The starting design is a helical minibinder of 92 residues, set against a YueH family protein from Staphylococcus. All structures and binding changes described here are computer predictions, not experimental observations.

Target sequence: MRIRNSAVDRLKIKEVQLAEVERQVYIYKNESERATLIAIPDLEWSMLLPDTQDEQELETELVMHLFTLMDDDDAEHIARQIIQWLQ

Starting design: SEAEERNHKVAKKLMYIGEFIQQMIERLRRRSGGDPHARSNFSREVKELYVLTLEILREIDAKYGDEPEFRELIEAMFEALEEMKELMILLS

The binder lays its first two helices against an acidic, helical surface. Its Tyr16, Ile17, Phe20, Thr53 and Ile56 cover a patch formed by the target's Thr60, Val63, Met64, Phe67 and Thr68. Around this patch, binder Lys9, Lys12, Lys13 and Arg27 form salt bridges with target Asp73, Glu76, Asp72 and Glu61, respectively. Below, residues belong to the binder unless marked as the target's.

## Trial 1: Gln23Ile and Gly34Leu

This variant is predicted to be a stronger binder than the starting design, and both substitutions are kept. Ile23, in helix 1, lies against target Glu57 and Thr60 as glutamine did, while loop position 34 makes no lasting contact. These unchanged contacts do not explain the gain.

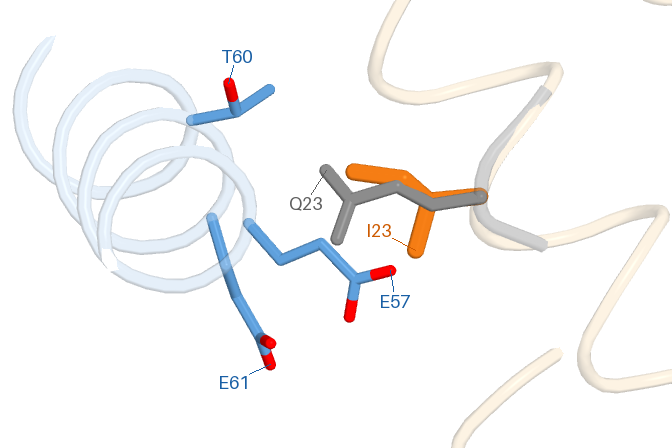
Gln23Ile beside target Glu57, Thr60 and Glu61, with the old side chain gray, the new one orange and target residues blue. Each close-up shows one of several predicted models, with close polar atoms joined by dashes; the text counts only contacts that most of the models share.

## Trial 2: Glu19Ile and Ile56Leu

Carrying these substitutions, the binder has poorer predicted binding than the best design so far, so neither stays. Ile19 gives up glutamate's hydrogen bond to target Thr60 and only grazes it. Leu56 keeps isoleucine's partners, target Met64, Phe67 and Thr68. Either the lost bond or the altered branching could be responsible.

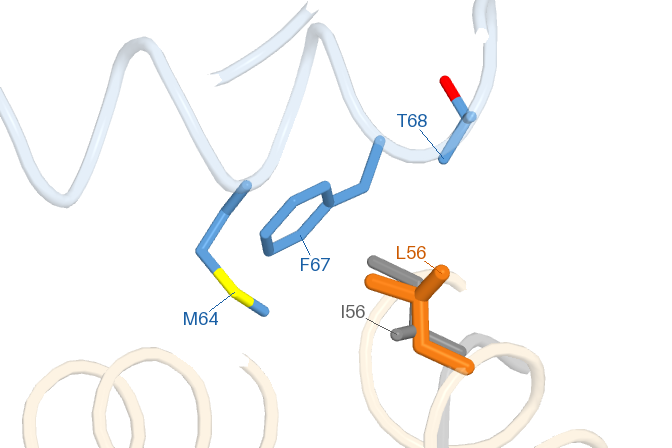
Ile56Leu with target Met64, Phe67 and Thr68.

## Trial 3: Met24Thr

For Met24Thr, computed affinity is lower, and methionine stays. Neither side chain holds a target contact, but Tyr16 gains one with target Glu59 while Leu52 loses target Met64. A shorter, β-branched residue in helix 1 may shift the binder's own packing.

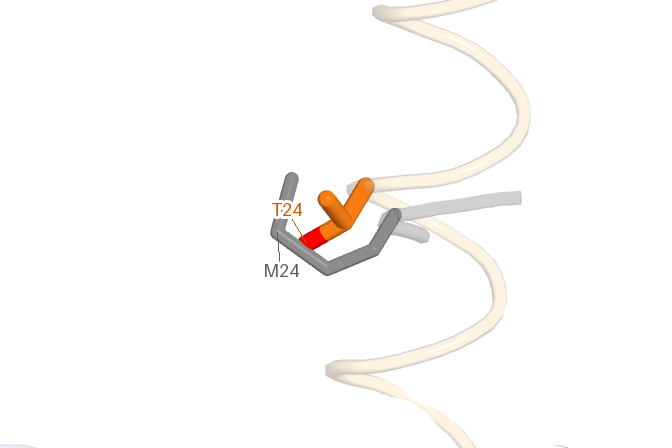
Met24Thr, with no target residue close enough to draw.

## Trial 4: Lys9Arg and Lys12Asp

Against the best design so far, this pair sharply lowers predicted affinity and is dropped. Lys9 had bridged to target Asp73, and Lys12 had rested on target Glu76; the variant has no reliable placement. Arginine preserves charge, whereas Asp12 would face another acid, making it the likelier, though unproven, cause.

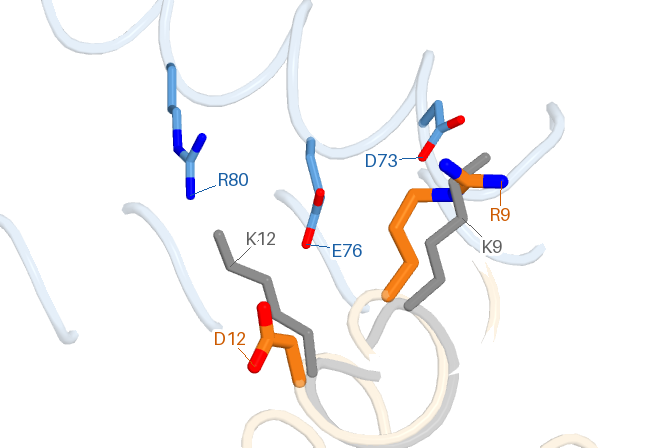
Lys12Asp and Lys9Arg laid onto the earlier design's pose, with target Asp73, Glu76 and Arg80.

## Trial 5: Tyr16Lys and Asp35Asn

These substitutions produce much weaker modelled binding and are discarded. Tyr16 had hydrogen-bonded to target Glu59 and covered target Thr60, Val63, Phe67 and Glu76, while Asp35 sat in a loop without steady contact. The variant's position is uncertain, but lysine presumably cannot replace that broad ring, even near acidic residues.

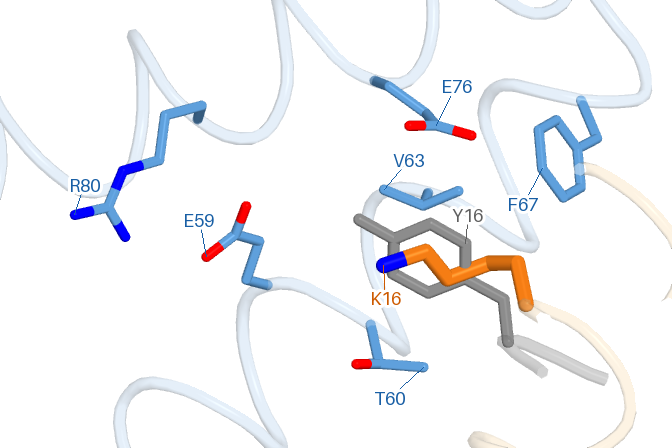
Tyr16Lys with target Glu59, Thr60, Val63, Phe67, Glu76 and Arg80.

## Trial 6: Leu49Tyr and Ile56Arg

This variant's engagement with the target is expected to fade greatly, and it is set aside. In helix 2, Leu49 had only brushed target His65, whereas Ile56 nestled against target Met64, Phe67 and Thr68. No dependable arrangement emerges. Burying arginine's charge there is plausibly costly, though the bulky tyrosine may contribute.

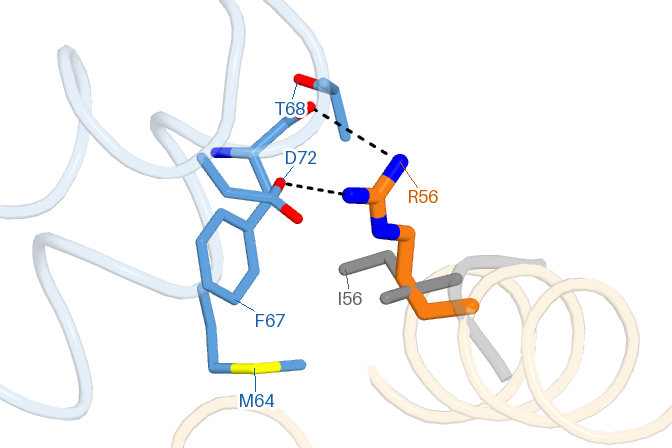
Ile56Arg with target Met64, Phe67, Thr68 and Asp72.

## Trial 7: Lys12Glu and Leu52Ile

This variant is predicted to be a far weaker binder than the best design so far, which stands. It cannot be placed with confidence. Glu12 would put an acid beside target Glu76, while isoleucine's branching could disturb the fit Leu52 had against target Met64, His65 and Thr68.

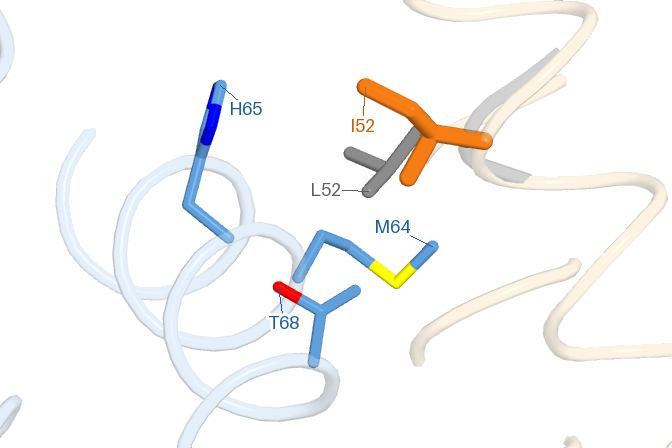
Leu52Ile laid onto the earlier design's pose, with target Met64, His65 and Thr68.

## Trial 8: Glu19Lys

With Glu19Lys, predicted binding is essentially unchanged, and glutamate stays. Lysine trades the hydrogen bond to target Thr60 for glancing contact with target Gln56 and Thr60, and Lys12 no longer lies near the like-charged target Arg80. The bond thus seems dispensable, so its loss alone is unlikely to explain trial 2.

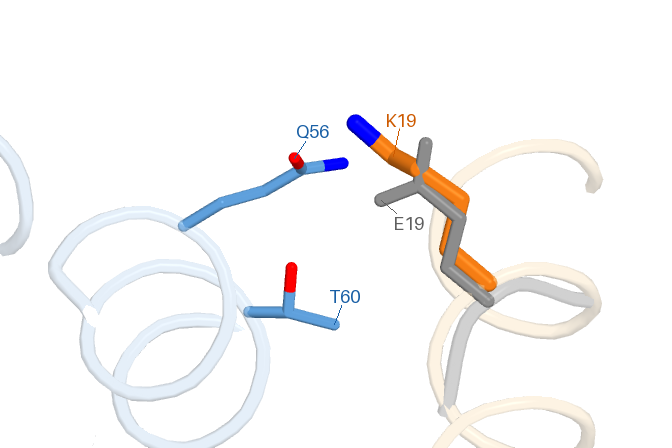
Glu19Lys with target Gln56 and Thr60.

## Trial 9: Arg27Lys, Glu45Ala, Leu49Ile and Leu52Lys

Computed affinity is far lower for this combination, and none of it is kept. Arg27 had paired with target Glu61, Glu45 had sat near that same acid, and Leu49 had skimmed target His65. The new complex is poorly defined. Replacing Leu52 with a charge against target Met64 is a reasonable suspect, but is not isolated.

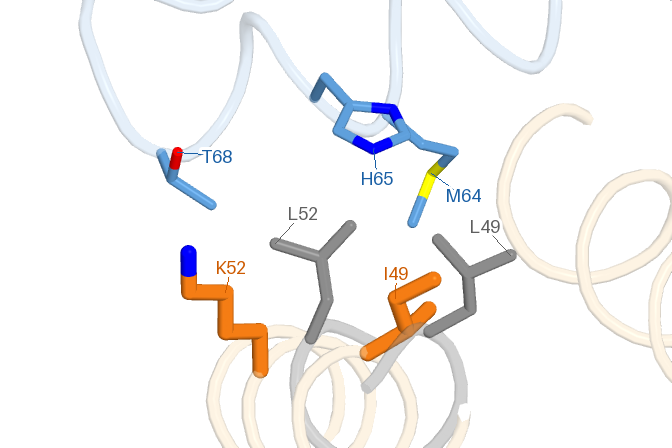
Leu52Lys and Leu49Ile with target Met64, His65 and Thr68.

## Trial 10: Lys9Leu

On its own, Lys9Leu greatly lowers predicted affinity, so lysine stays. Lys9 had both leaned on target Asp73 and formed a salt bridge with it; the variant finds no convincing placement. Leucine cannot pair with a carboxylate, which suggests that this charge pair helps anchor helix 1.

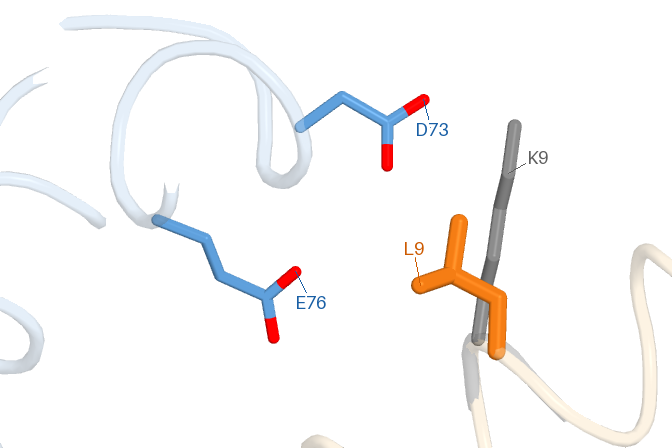
Lys9Leu laid onto the earlier design's pose, with target Asp73 and Glu76.

## Trial 11: Ile23Gln, His37Glu, Leu49Asn and Ala76Glu

Together these produce tighter modelled binding, and the variant becomes the best design so far. The restored Gln23 touches target Glu57 but not target Thr60, Asn49 grazes target His65 as leucine did, and binder positions 37 and 76 make no steady contact. Tyr16 gains packing against target Glu59, while Arg27 loses its salt bridge. These mixed changes single out no cause.

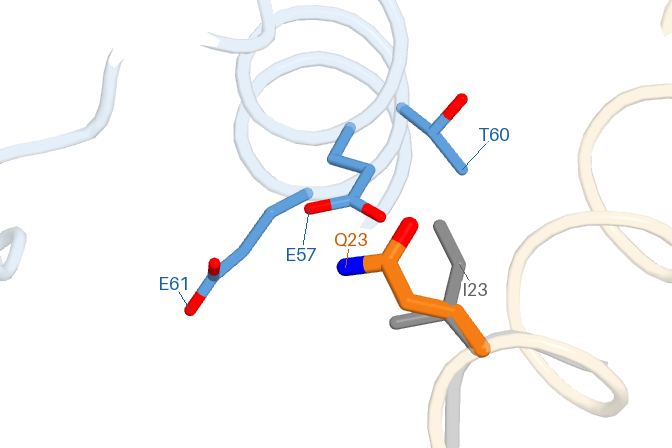
Ile23Gln with target Glu57, Thr60 and Glu61.

## Trial 12: Lys9Thr and Glu19Ile

Engagement with the target is expected to weaken here, and both substitutions are dropped. Thr9 touches target Asp72 instead of bridging to target Asp73, and Ile19 rests on target Thr60 without the hydrogen bond. Tyr16 also loses packing with target Glu59, and Leu52 with target Thr68. The missing salt bridge fits trial 10, though Ile19 may share responsibility.

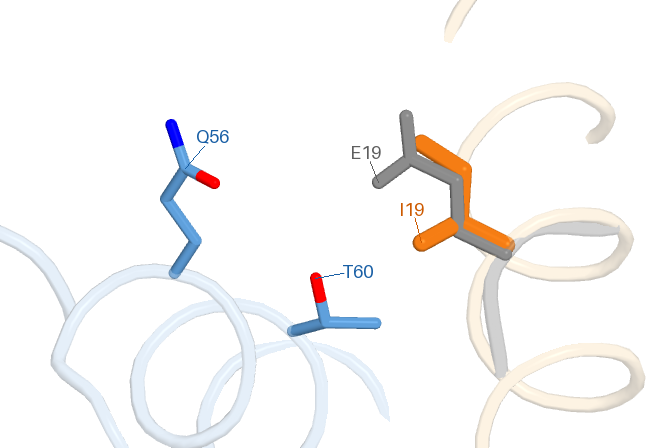
Glu19Ile with target Gln56 and Thr60.

## Trial 13: Ile60Val

The Ile60Val variant is predicted to bind more strongly than the best design so far and takes its place. Neither residue at this helix 2 position keeps a target contact. The smaller side chain might adjust the binder's internal packing, but the interface offers no explanation.

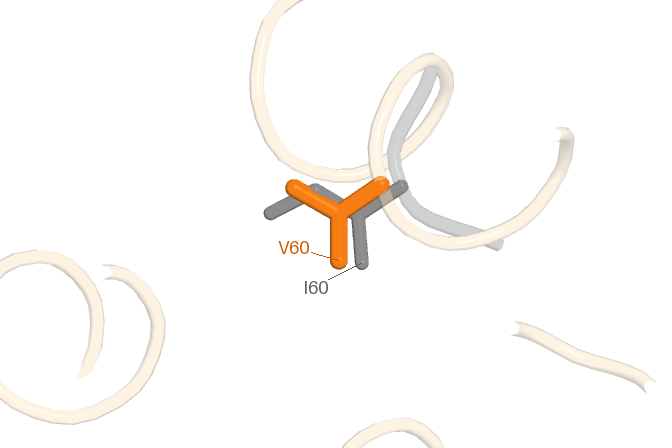
Ile60Val, with no target residue near enough to show.

## Trial 14: Phe20Val and Thr53Leu

Carrying this pair, the binder is predicted to be severely impaired in binding, and neither is retained. Phe20 had spanned target Thr60, Glu61 and Met64, with Thr53 also meeting that methionine. The variant has no trustworthy placement. Valine could leave a gap, while leucine could crowd the site.

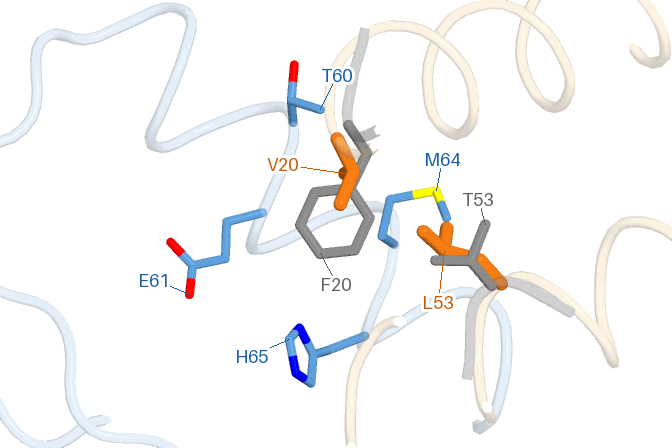
Phe20Val and Thr53Leu laid onto the earlier design's pose, with target Thr60, Glu61, Met64 and His65.

## Trial 15: Lys9Pro, Lys12Glu, Ile17Ser and Phe20Ile

Expected affinity is much lower, and the variant is discarded. No clear binding arrangement survives. The substitutions remove the lysines that bridged to target Asp73 and Glu76 and shrink the side chains that covered target Met64, while proline may distort helix 1. Any of these could matter.

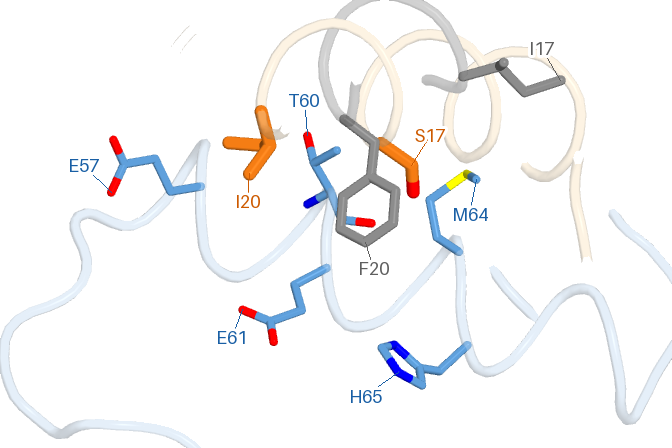
Phe20Ile and Ile17Ser laid onto the earlier design's pose, with target Glu57, Thr60, Glu61, Met64 and His65.

## Trial 16: Phe20Leu and Ile56Thr

Relative to the best design so far, this pair steeply lowers computed affinity and is dropped. Leu20 keeps target Glu61 and Met64 but loses target Thr60; Thr56 keeps only target Met64, losing target Phe67 and Thr68. Tyr16 exchanges target Glu59 for target Met64, Gln23 leaves target Thr60, and Asn49 gains a hydrogen bond to target Glu61. The smaller side chains apparently cover the patch too thinly.

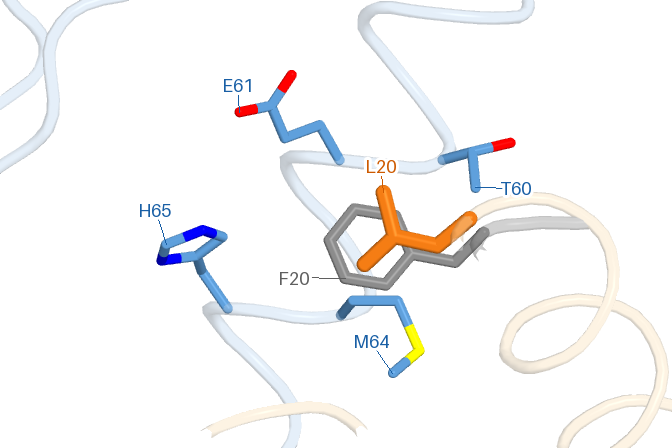
Phe20Leu with target Thr60, Glu61, Met64 and His65.

## Trial 17: Lys63Arg

Lys63Arg leaves modelled binding about the same and is not adopted. Both side chains are positive, and neither holds a target contact from this helix 2 position, which fits the neutral result.

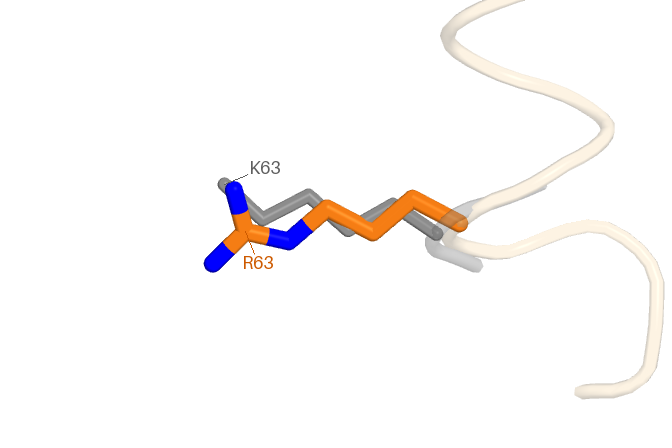
Lys63Arg, with no target residue within drawing range.

## Trial 18: Ser32Ala and Leu73Arg

This variant's engagement with the target is expected to strengthen, and both substitutions are kept. Neither position makes steady target contact, before or after. Alanine may stabilize helix 1, and arginine in helix 3 adds positive charge that could suit an acidic target, but both ideas are conjecture.

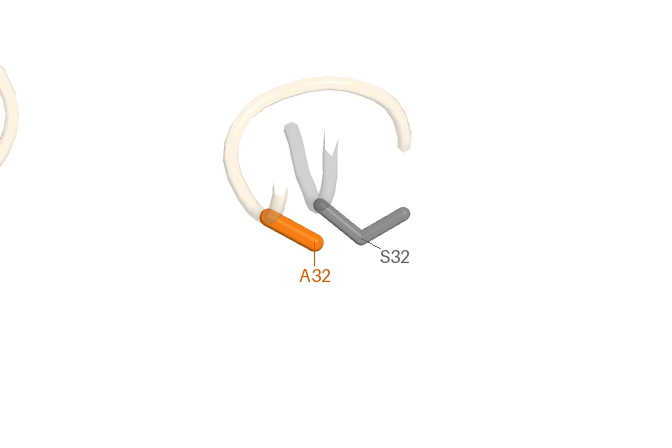
Ser32Ala, with no target residue close enough to draw.

## What the target favors

The best design overall comes from trial 18, with a confidently modelled interface and far better predicted binding than the start. It carries Ser32Ala, Gly34Leu, His37Glu, Leu49Asn, Ile60Val, Leu73Arg and Ala76Glu. Of these, only Asn49 contacts the target, now through a hydrogen bond to its His65.

Final design: SEAEERNHKVAKKLMYIGEFIQQMIERLRRRAGLDPEARSNFSREVKENYVLTLEILREVDAKYGDEPEFRERIEEMFEALEEMKELMILLS

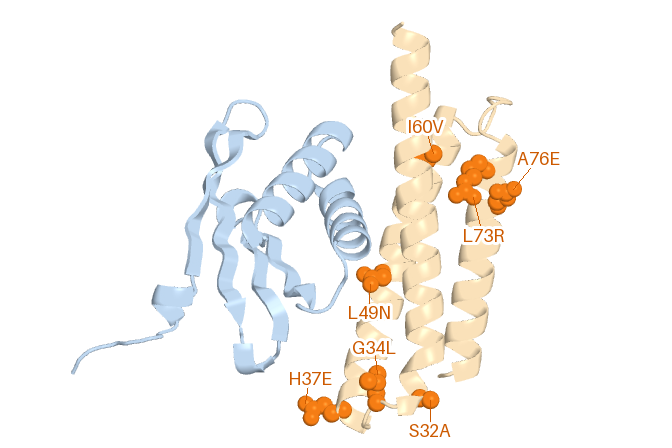
The final complex, target pale blue and binder pale orange, with side chains that differ from the start as orange spheres.

The predictions favor close, largely nonpolar coverage of target Met64 and its neighbors: aromatic Tyr16 and Phe20, aliphatic Ile17, Leu52 and Ile56, and small Thr53. Around these they favor positive side chains facing the target's acids, most clearly Lys9 against target Asp73. Lys12 and Lys13 also form salt bridges, as does Arg27, although its bridge seems less essential. Position 19 accepts glutamate or lysine, and position 23 glutamine or isoleucine.

The predictions argue against shrinking or charging the central side chains, placing acids at position 12 and removing the charge at position 9, though most of this evidence comes from combined substitutions. Outside the interface, they favor keeping Met24 and using valine at position 60, so the residues supporting the binding helices deserve attention too.